Client: My target is a Knr4/Smi1-like domain-containing protein from Actinomycetes: MYKCMRARPLRSGSVSGHSSPLPHRNCATFADDGETAYAGSSGRRMLTMVDPVDAAELLIALVRENEDIANHGDGCDEAALAVVEDQLGRPLPPSYRRLIEEFGTWDLAGQEFLGVYRGEAPGGAVLGSGVETLVARAQYGLPADLVITALDGAGGLVVLDAAAPWGRGEYPVLGWTPGTTGRDLPRLADDFGNYALWASRRAVARRRGLAPSDL

My starting nanobody, numbered sequentially along the chain, is: QVQLQESGGGLVQPGGSLRLSCAASGDTSNILSVGWYRQAPGHQRELVAVKNIRFFTFYTESVKGRFTISRDNARKMVYLQMNSLKPEDTAVYYCNAVGLYGTPDNVGVDDYWGQGTQVTVSS

Predicted starting complex, target first:
């Protein structure tokens, strides 16, 4: 059964190998009500973090408003999600599932997300985060409790820490680079939804010559 | 199944160059990622370079700017161009590939290894 729509090829090279790094988001803490602090904002409360699934809905809207600089599939069904969760031995977090259900796999303004999709071959295999995580475990030394979602733009990977579920099944988002042997990984966000929204707003703003706060 | 066979190793002076080749045979249509590892005597095998066809190319820090991994799918070949070689690059170099196996709804990955080729850098 072919339930995830065929994904368009992701734009090659648009984020990988570039010297424009995604910043680590643990610079300073200004939040006192659960918000993650980000540098560069005017005022003491720099950014408002939202419910992770609400952040995913905002990102869906952002993609839909910017189709001219986006690529995406048409979503993914529960059967393909079940394949990935079986491959990983862990559930995907709700914010990531919501985006996968909408787009399957997607990119926006050069920010690429693996998602879940089927290959173009007849009866295509379920690809994306599941398979790329397994490849990384076999070839790059990725620890078994980390799940790949994207590149970070600086030669590293954006991973979910599935050993540390919180809330309604969200995972912290960490940076990971092949060859890393330590356990002190930079924390990029508290959940995928807010990470992906933040990263995508920055990418769109950069592409269009705007400030991220205008989005 | 996929089988990998390395060639192109040898003895070279510091500053020299070598090109390692890795011939893949069998059903290579499902190969997602190719790479090179090396192992010096008394050391653990270490990753040198990886080329994922959809995601990225990675080099370990000690070889960046000197080594280039490439892939020729039509010839089923993987290459490692090694320039500006140093004595610390002396090792057995292994070709590695990771591919899909199974059915579309029960897919996994498997890895394949060559037997290795010796690279010796000495004056």
């Amino acid at each position: 059964m072919y339930k995830c729509m065929r994904a368009r090829p992701l734009r090659s090279g648009s984020v990988s190998g570039h010297s424009s790094p995604l910043p680590h988001r643990n610079c300073a803490t200004f939040a006192d009500d659960g918000e993650t602090a980000y540098a560069g904002s005017s005022g003491r409360r720099m950014l408002t973090m939202v419910d992770p699934v609400d952040a995913a809905e905002l990102l869906i809207a952002l993609v839909r408003e910017n189709e001219d600089i986006a690529n995406h599939g048409d979503g993914c069904d529960e059967a393909a999600l079940a394949v990935v969760e079986d491959q990983l031995g862990r559930p995907l977090p709700p914010s990531y599932r919501r985006l996968i259900e909408e787009f399957g796999t997607w990119d926006l303004a050069g920010q690429e997300f693996l998602g879940v999709y089927r290959g173009e071959a007849p009866g295509g295999a379920v690809l994306g985060s599941g398979v790329e995580t397994l490849v990384a475990r076999a070839q790059y030394g990725l620890p078994a409790d980390l799940v790949i979602t994207a590149l970070d733009g600086a030669g590293g990977l954006v991973v979910l820490d599935a050993a540390a579920p919180w809330g309604r099944g969200e995972y912290p988002v960490l940076g990971w680079t092949p060859g890393t042997t330590g356990r002190d990984l930079p924390r990029l966000a508290d959940d995928f939804g807010n990470y992906a929204l933040w990263a995508s707003r920055r990418a769109v703003a950069r592409r269009r010559g705007l400030a991220p706060s205008d989005l | 199944q996929v089988q990998l066979q390395e060639s192109g190793g040898g003895l070279v002076q510091p500053g020299g160059s070598l090109r390692l080749s890795c011939a893949a045979s069998g059903d290579t249509s499902n190969i997602l990622s190719v790479g090179w590892y090396r192992q010096a005597p008394g050391h653990q095998r270490e990753l040198v370079a990886v080329k994922n066809i959809r995601f990225f190319t990675f080099y370990t820090e000690s070889v960046k700017g000197r080594f280039t991994i490439s892939r020729d799918n039509a010839r089923k070949m993987v290459y490692l161009q090694m320039n500006s070689l140093k004595p610390e690059d002396t090792a057995v170099y292994y070709c590695n590939a990771v591919g899909l196996y199974g059915t579309p709804d029960n897919v996994g990955v498997d890895d394949y290894w060559g037997q290795g080729t010796q690279v010796t850098v000495s004056s």

How does it sit?

Consultant: All structures and outcomes here are computed predictions, not experimental measurements. The binder's Ser33, Tyr37 and Asn96 hydrogen-bond to Gln139 on a target helix. CDR2 sets aromatic rings against the target's Tyr140, Leu151 and Pro178, while CDR3 runs along the helix to the loop around target Ala125.

Client: What about serine 33 to phenylalanine with phenylalanine 56 to leucine?

Consultant: That variant is predicted to bind far worse than the start. Ser33 originally bonds to target Gln139, and Phe56 nestles among target Tyr140, Leu151, Leu157 and Pro178. No reliable structure emerges for the variant, and neither mutation can be blamed alone.

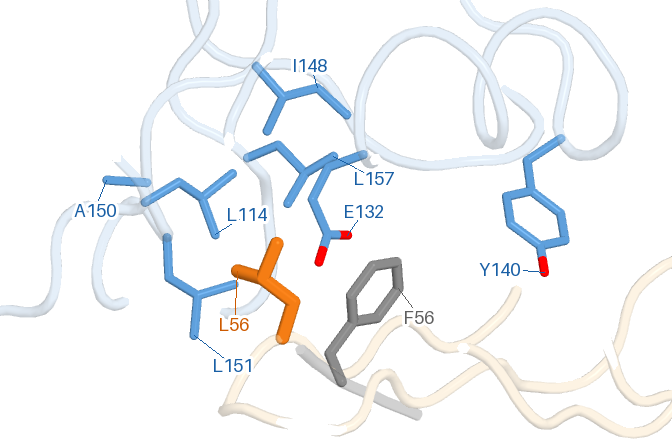
Phenylalanine 56 (gray) to leucine (orange), with target residues including Tyr140, Leu151 and Leu157 in blue. Throughout, dashed lines are the polar contacts of just the one model drawn; the text goes by what most predictions agree on, which may be fewer bonds.

Client: And asparagine 52 to aspartate?

Consultant: The calculation disfavors it. Asn52 hydrogen-bonds to target Glu132 and Tyr140, whereas aspartate keeps only Tyr140, plausibly because two carboxylates repel. The binder shifts, and its Arg54 loses a bond to target Tyr117.

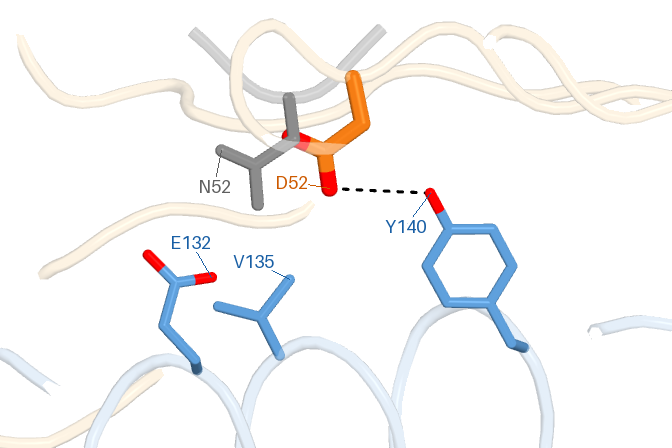
Asparagine 52 to aspartate, with target Glu132, Val135 and Tyr140.

Client: Phenylalanine 55 to tyrosine, together with valine 107 to isoleucine?

Consultant: This is a much poorer predicted binder. Ring 55 trades target Ile148 for Glu132, the binder moves, and its Phe56 leaves target Pro178. Ile107 preserves valine's contacts with target Gln87 and Ala125, though that does not rule out a contribution.

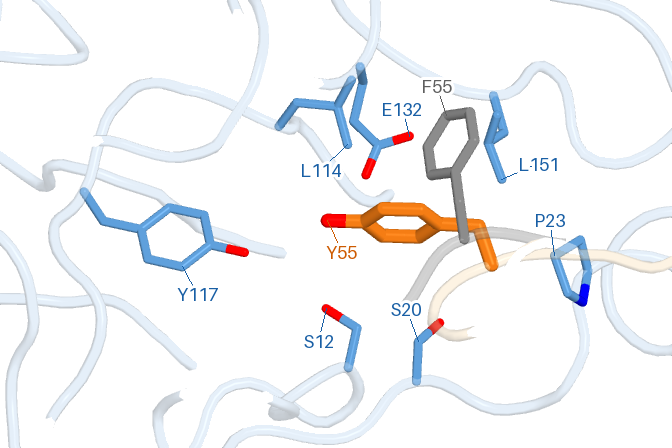
Phenylalanine 55 to tyrosine, with target Leu114, Glu132 and Leu151.

Client: How does aspartate 105 to tyrosine fare?

Consultant: It is expected to reduce affinity. A salt bridge to target Arg118 gives way to a glancing contact with Val83, suggesting that charge is worth more than bulk here.

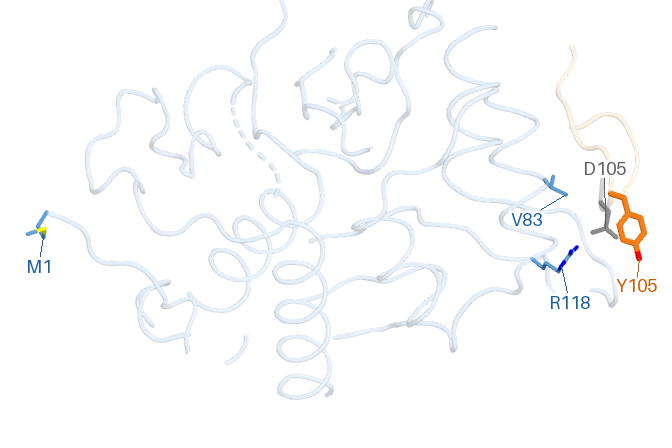
Aspartate 105 to tyrosine, with target Val83 and Arg118.

Client: Leucine 100 to alanine?

Consultant: It is strongly disfavored by the calculation. Leucine rests against target Leu127 and Val131, a hydrophobic patch that alanine seems too short to reach. Binder Leu32 picks up the Val131 contact, apparently without compensating.

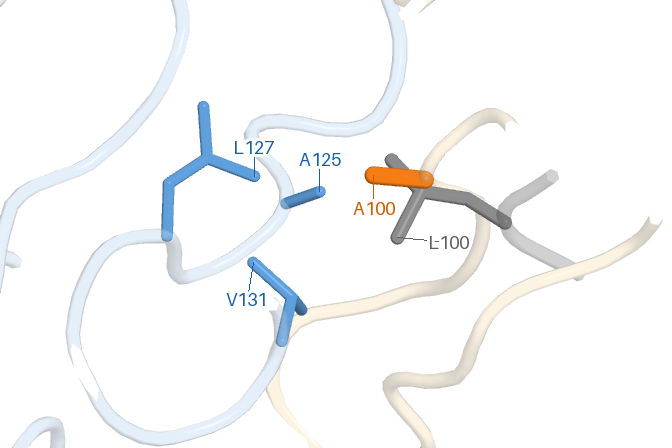
Leucine 100 to alanine, with target Leu127 and Val131.

Client: What of threonine 103 to valine plus asparagine 106 to aspartate?

Consultant: This variant is predicted to bind better and becomes the running best. Neither original residue engages the target consistently. Val103 only grazes target Tyr2, and Asp106 lies near target Asp86, a normally unfavorable pairing, so the contacts do not explain the gain.

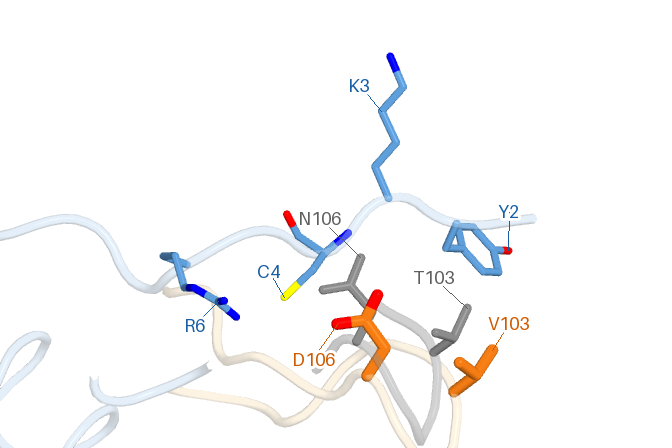
Threonine 103 to valine and asparagine 106 to aspartate, with target Tyr2, Lys3 and Arg6.

Client: On that background, asparagine 52 to serine?

Consultant: It is a poorer predicted binder. Serine loses the hydrogen bonds to target Glu132 and Tyr140, merely brushing the latter as the binder shifts. Together with the aspartate result, this suggests the site needs both asparagine's reach and its neutral amide.

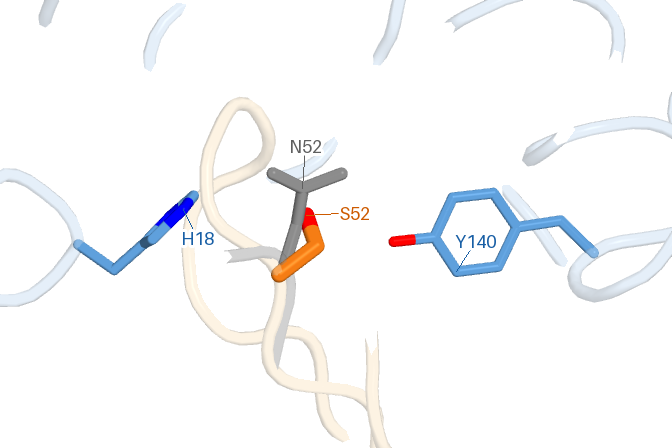
Asparagine 52 to serine, with target His18 and Tyr140 and the old binder laid onto the new pose.

Client: Aspartate 111 to proline?

Consultant: This mutation is expected to enhance affinity and is carried forward. It gives up a salt bridge with target Arg8 for a faint contact with Ala138. However, the binder resettles, bringing its Leu47 against target Pro178 and its Val109 against target Val135. Proline's restricted backbone may help by shaping CDR3.

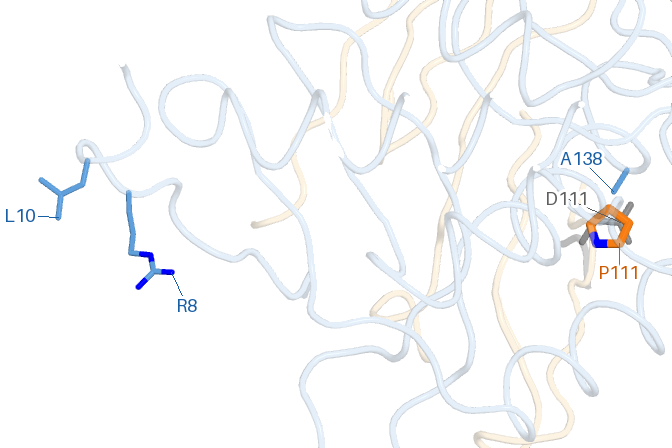
Aspartate 111 to proline, with target Arg8, Leu10 and Ala138.

Client: What does glycine 99 to valine do?

Consultant: Predicted binding is essentially unchanged, so glycine stays. Neither residue makes a lasting target contact. Binder Leu47 leaves target Pro178, and binder Arg54 loses a salt bridge with target Glu112, at no evident net cost.

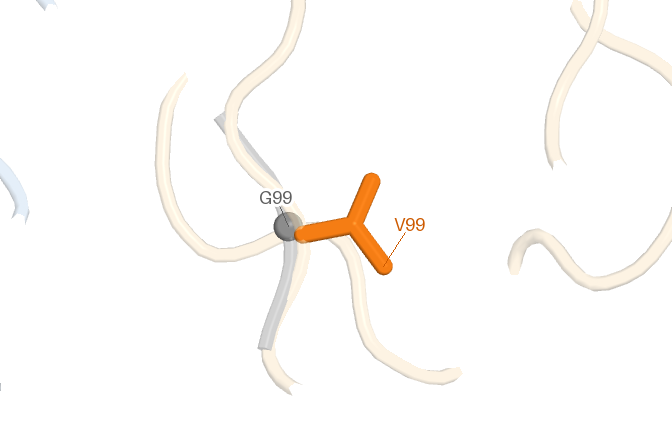
Glycine 99 to valine, with no target residue close enough to draw.

Client: Valine 109 to tyrosine?

Consultant: That is predicted to bind far worse. Valine fits against Leu134 and Val135 on the target helix. A large ring may not fit there, but the variant has no dependable structure to show it.

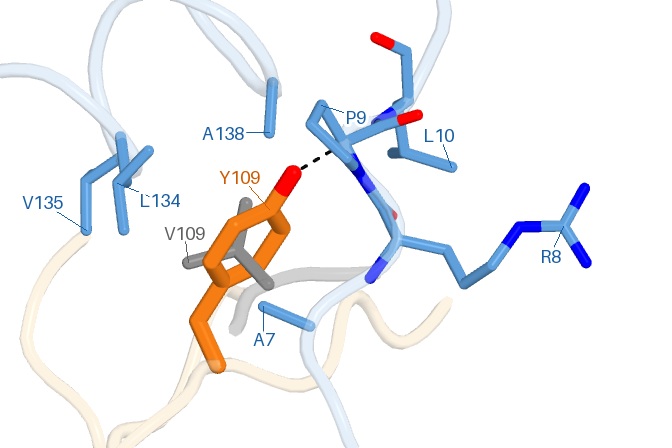
Valine 109 to tyrosine, with target Leu134, Val135 and Ala138.

Client: And glycine 35 to aspartate, in CDR1?

Consultant: The calculation heavily disfavors it. Glycine scarcely meets target Gln139, while aspartate presses on Tyr140 and hydrogen-bonds to it. Meanwhile, binder Ser33 loses its bond to target Gln139, and binder Leu32 and Leu47 leave target Val135 and Pro178. A new bond can apparently cost more than it brings.

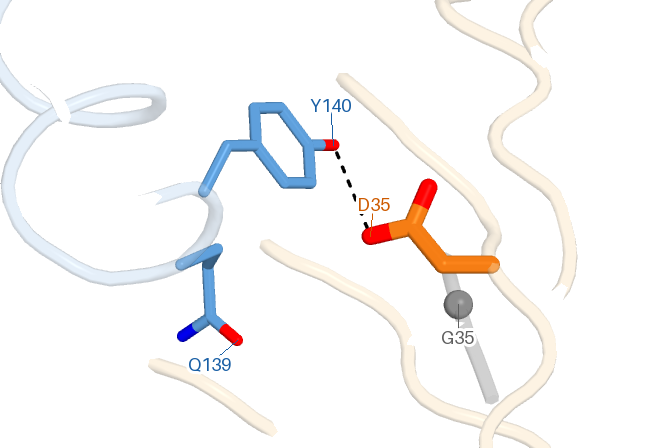
Glycine 35 to aspartate, with target Gln139 and Tyr140.

Client: How about valine 34 to asparagine with glycine 35 to leucine?

Consultant: The pair is expected to reduce affinity sharply. Position 34 loses its light touch on target Gln139, while Leu35 leans on Gln139 and Tyr140. The binder moves, and its Ser33 switches from target Gln139 to Tyr140. Crowding at 35 would fit both replacements tried there, although Asn34 may contribute.

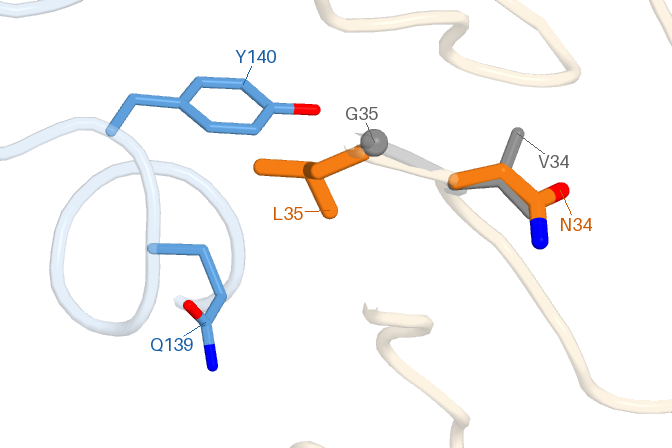
Valine 34 to asparagine and glycine 35 to leucine, with target Gln139 and Tyr140 and the old binder laid onto the new pose.

Client: Phenylalanine 55 to glycine?

Consultant: This is a better predicted binder and the new running best. The ring's contacts with target Leu114, Glu132, Leu151 and Leu157 dwindle to a brush with Leu151, and binder Leu47 leaves target Pro178. Yet binder Phe56 gains target Gly155 and Gly156. Less bulk or a freer backbone at 55 may let the neighboring ring settle in.

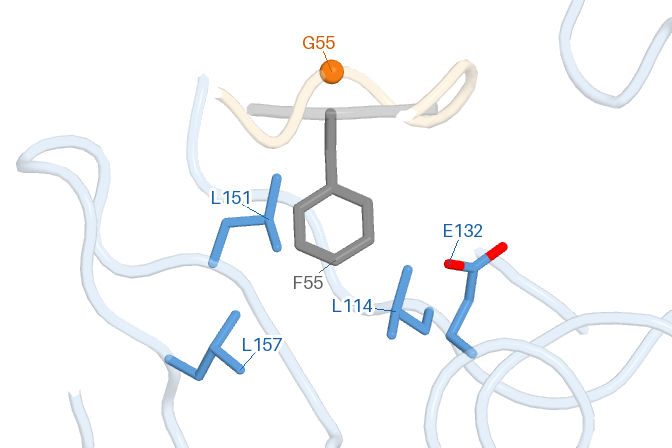
Phenylalanine 55 to glycine, with target Leu114, Glu132, Leu151 and Leu157.

Client: Phenylalanine 58 to tryptophan, along with proline 104 to glycine?

Consultant: The calculation rates this about level with the running best, and neither mutation is kept. Phe58 lies against target Thr177 and Pro178, and tryptophan hydrogen-bonds to both. Gly104 retains the backbone bond to target Val126 and replaces packing on Gly123 and Gly124 with a backbone bond to Gly123. The extra bonds bring no apparent net benefit.

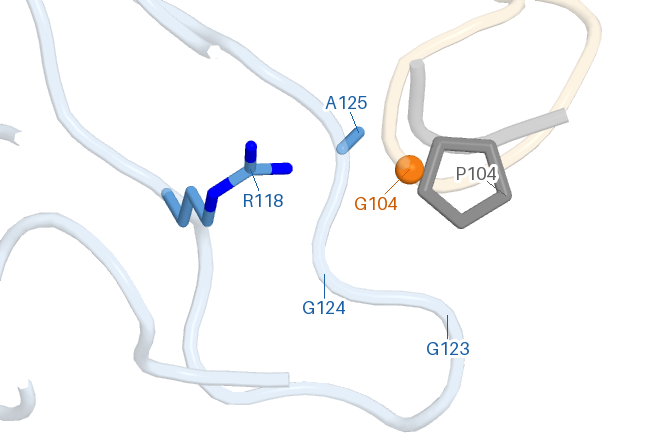
Proline 104 to glycine, with target Gly123, Gly124 and Ala125.

Client: Valine 98 to histidine?

Consultant: It is predicted to bind much worse. Valine covers target Val135, Ala138 and Gln139. Histidine loses Val135, and binder Phe58 comes off target Thr177. The larger, more polar ring probably suits this helix face poorly.

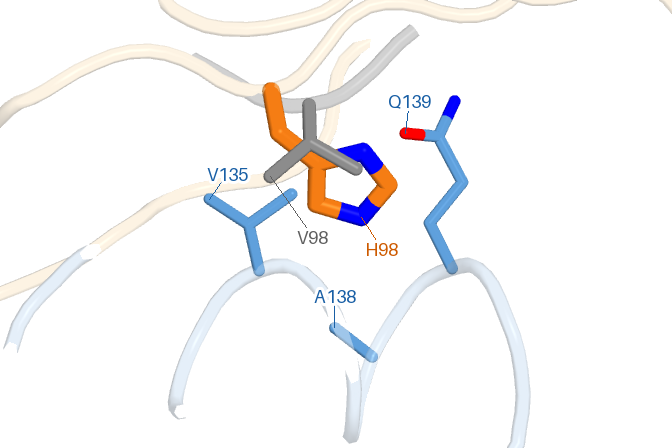
Valine 98 to histidine, with target Val135, Ala138 and Gln139.

Client: And serine 33 to glutamate?

Consultant: It is expected to reduce affinity greatly. Serine's hydrogen bond to target Gln139 is replaced by bonding and packing with Tyr140. Binder Tyr37 gains a bond to target Gln139, but binder Leu32, Val50 and Asn52 lose contacts with target Val135, Gln139 and Tyr140, respectively. A large side chain seems to disrupt this network, consistent with the variant carrying phenylalanine here.

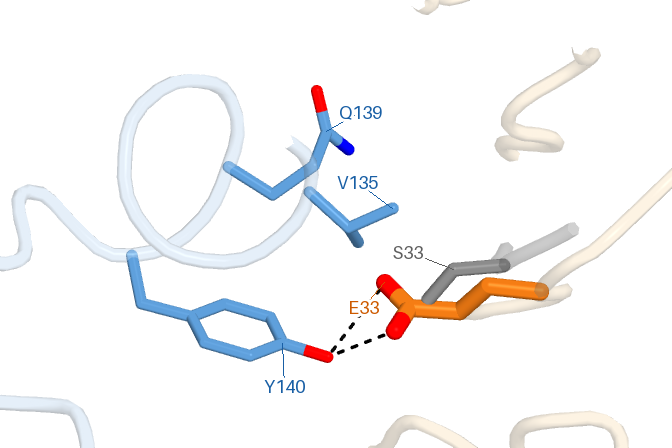
Serine 33 to glutamate, with target Val135, Gln139 and Tyr140.

Client: Which design comes out best overall?

Consultant: The one combining phenylalanine 55 to glycine, threonine 103 to valine, asparagine 106 to aspartate and aspartate 111 to proline. It is predicted to bind far better than the start, with a confidently modelled interface.

Its sequence is: QVQLQESGGGLVQPGGSLRLSCAASGDTSNILSVGWYRQAPGHQRELVAVKNIRGFTFYTESVKGRFTISRDNARKMVYLQMNSLKPEDTAVYYCNAVGLYGVPDDVGVDPYWGQGTQVTVSS

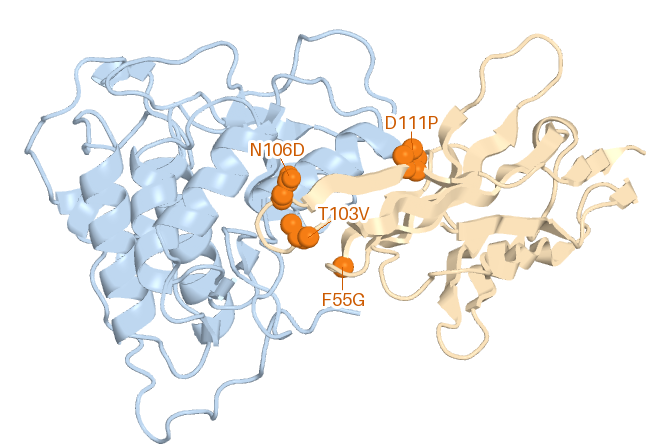
The final complex, with the target pale blue, the binder pale orange and side chains that differ from the start as orange spheres.

Client: So what does this target want from a binder?

Consultant: The predictions favor a close polar fit around target Gln139 and Tyr140. The binder's Ser33, Tyr37 and Asn96 bond to the first, and its Asn52 links the second to target Glu132, with Gly35 apparently leaving room. Along the target helix, they favor aliphatic side chains: binder Leu32, Val50, Val98, Leu100 and Val109.

On one flank, the binder's aromatic Phe56 and Phe58 meet the surface around target Pro178, and its Arg54 pairs with target Glu112. On the other, binder Asp105 pairs with target Arg118, while the backbones of binder Pro104 and Val107 bond to target Val126 and Gln87. The binder's Gly55 and Pro111 are favored despite little direct contact, perhaps through loop shape, and its Val103 and Asp106 are supported only as a pair.

The predictions argue against bulk or negative charge at binder positions 33 and 35, large polar rings at 98 and 109, shortening Leu100, and giving up the amide at 52 or the charge at 105.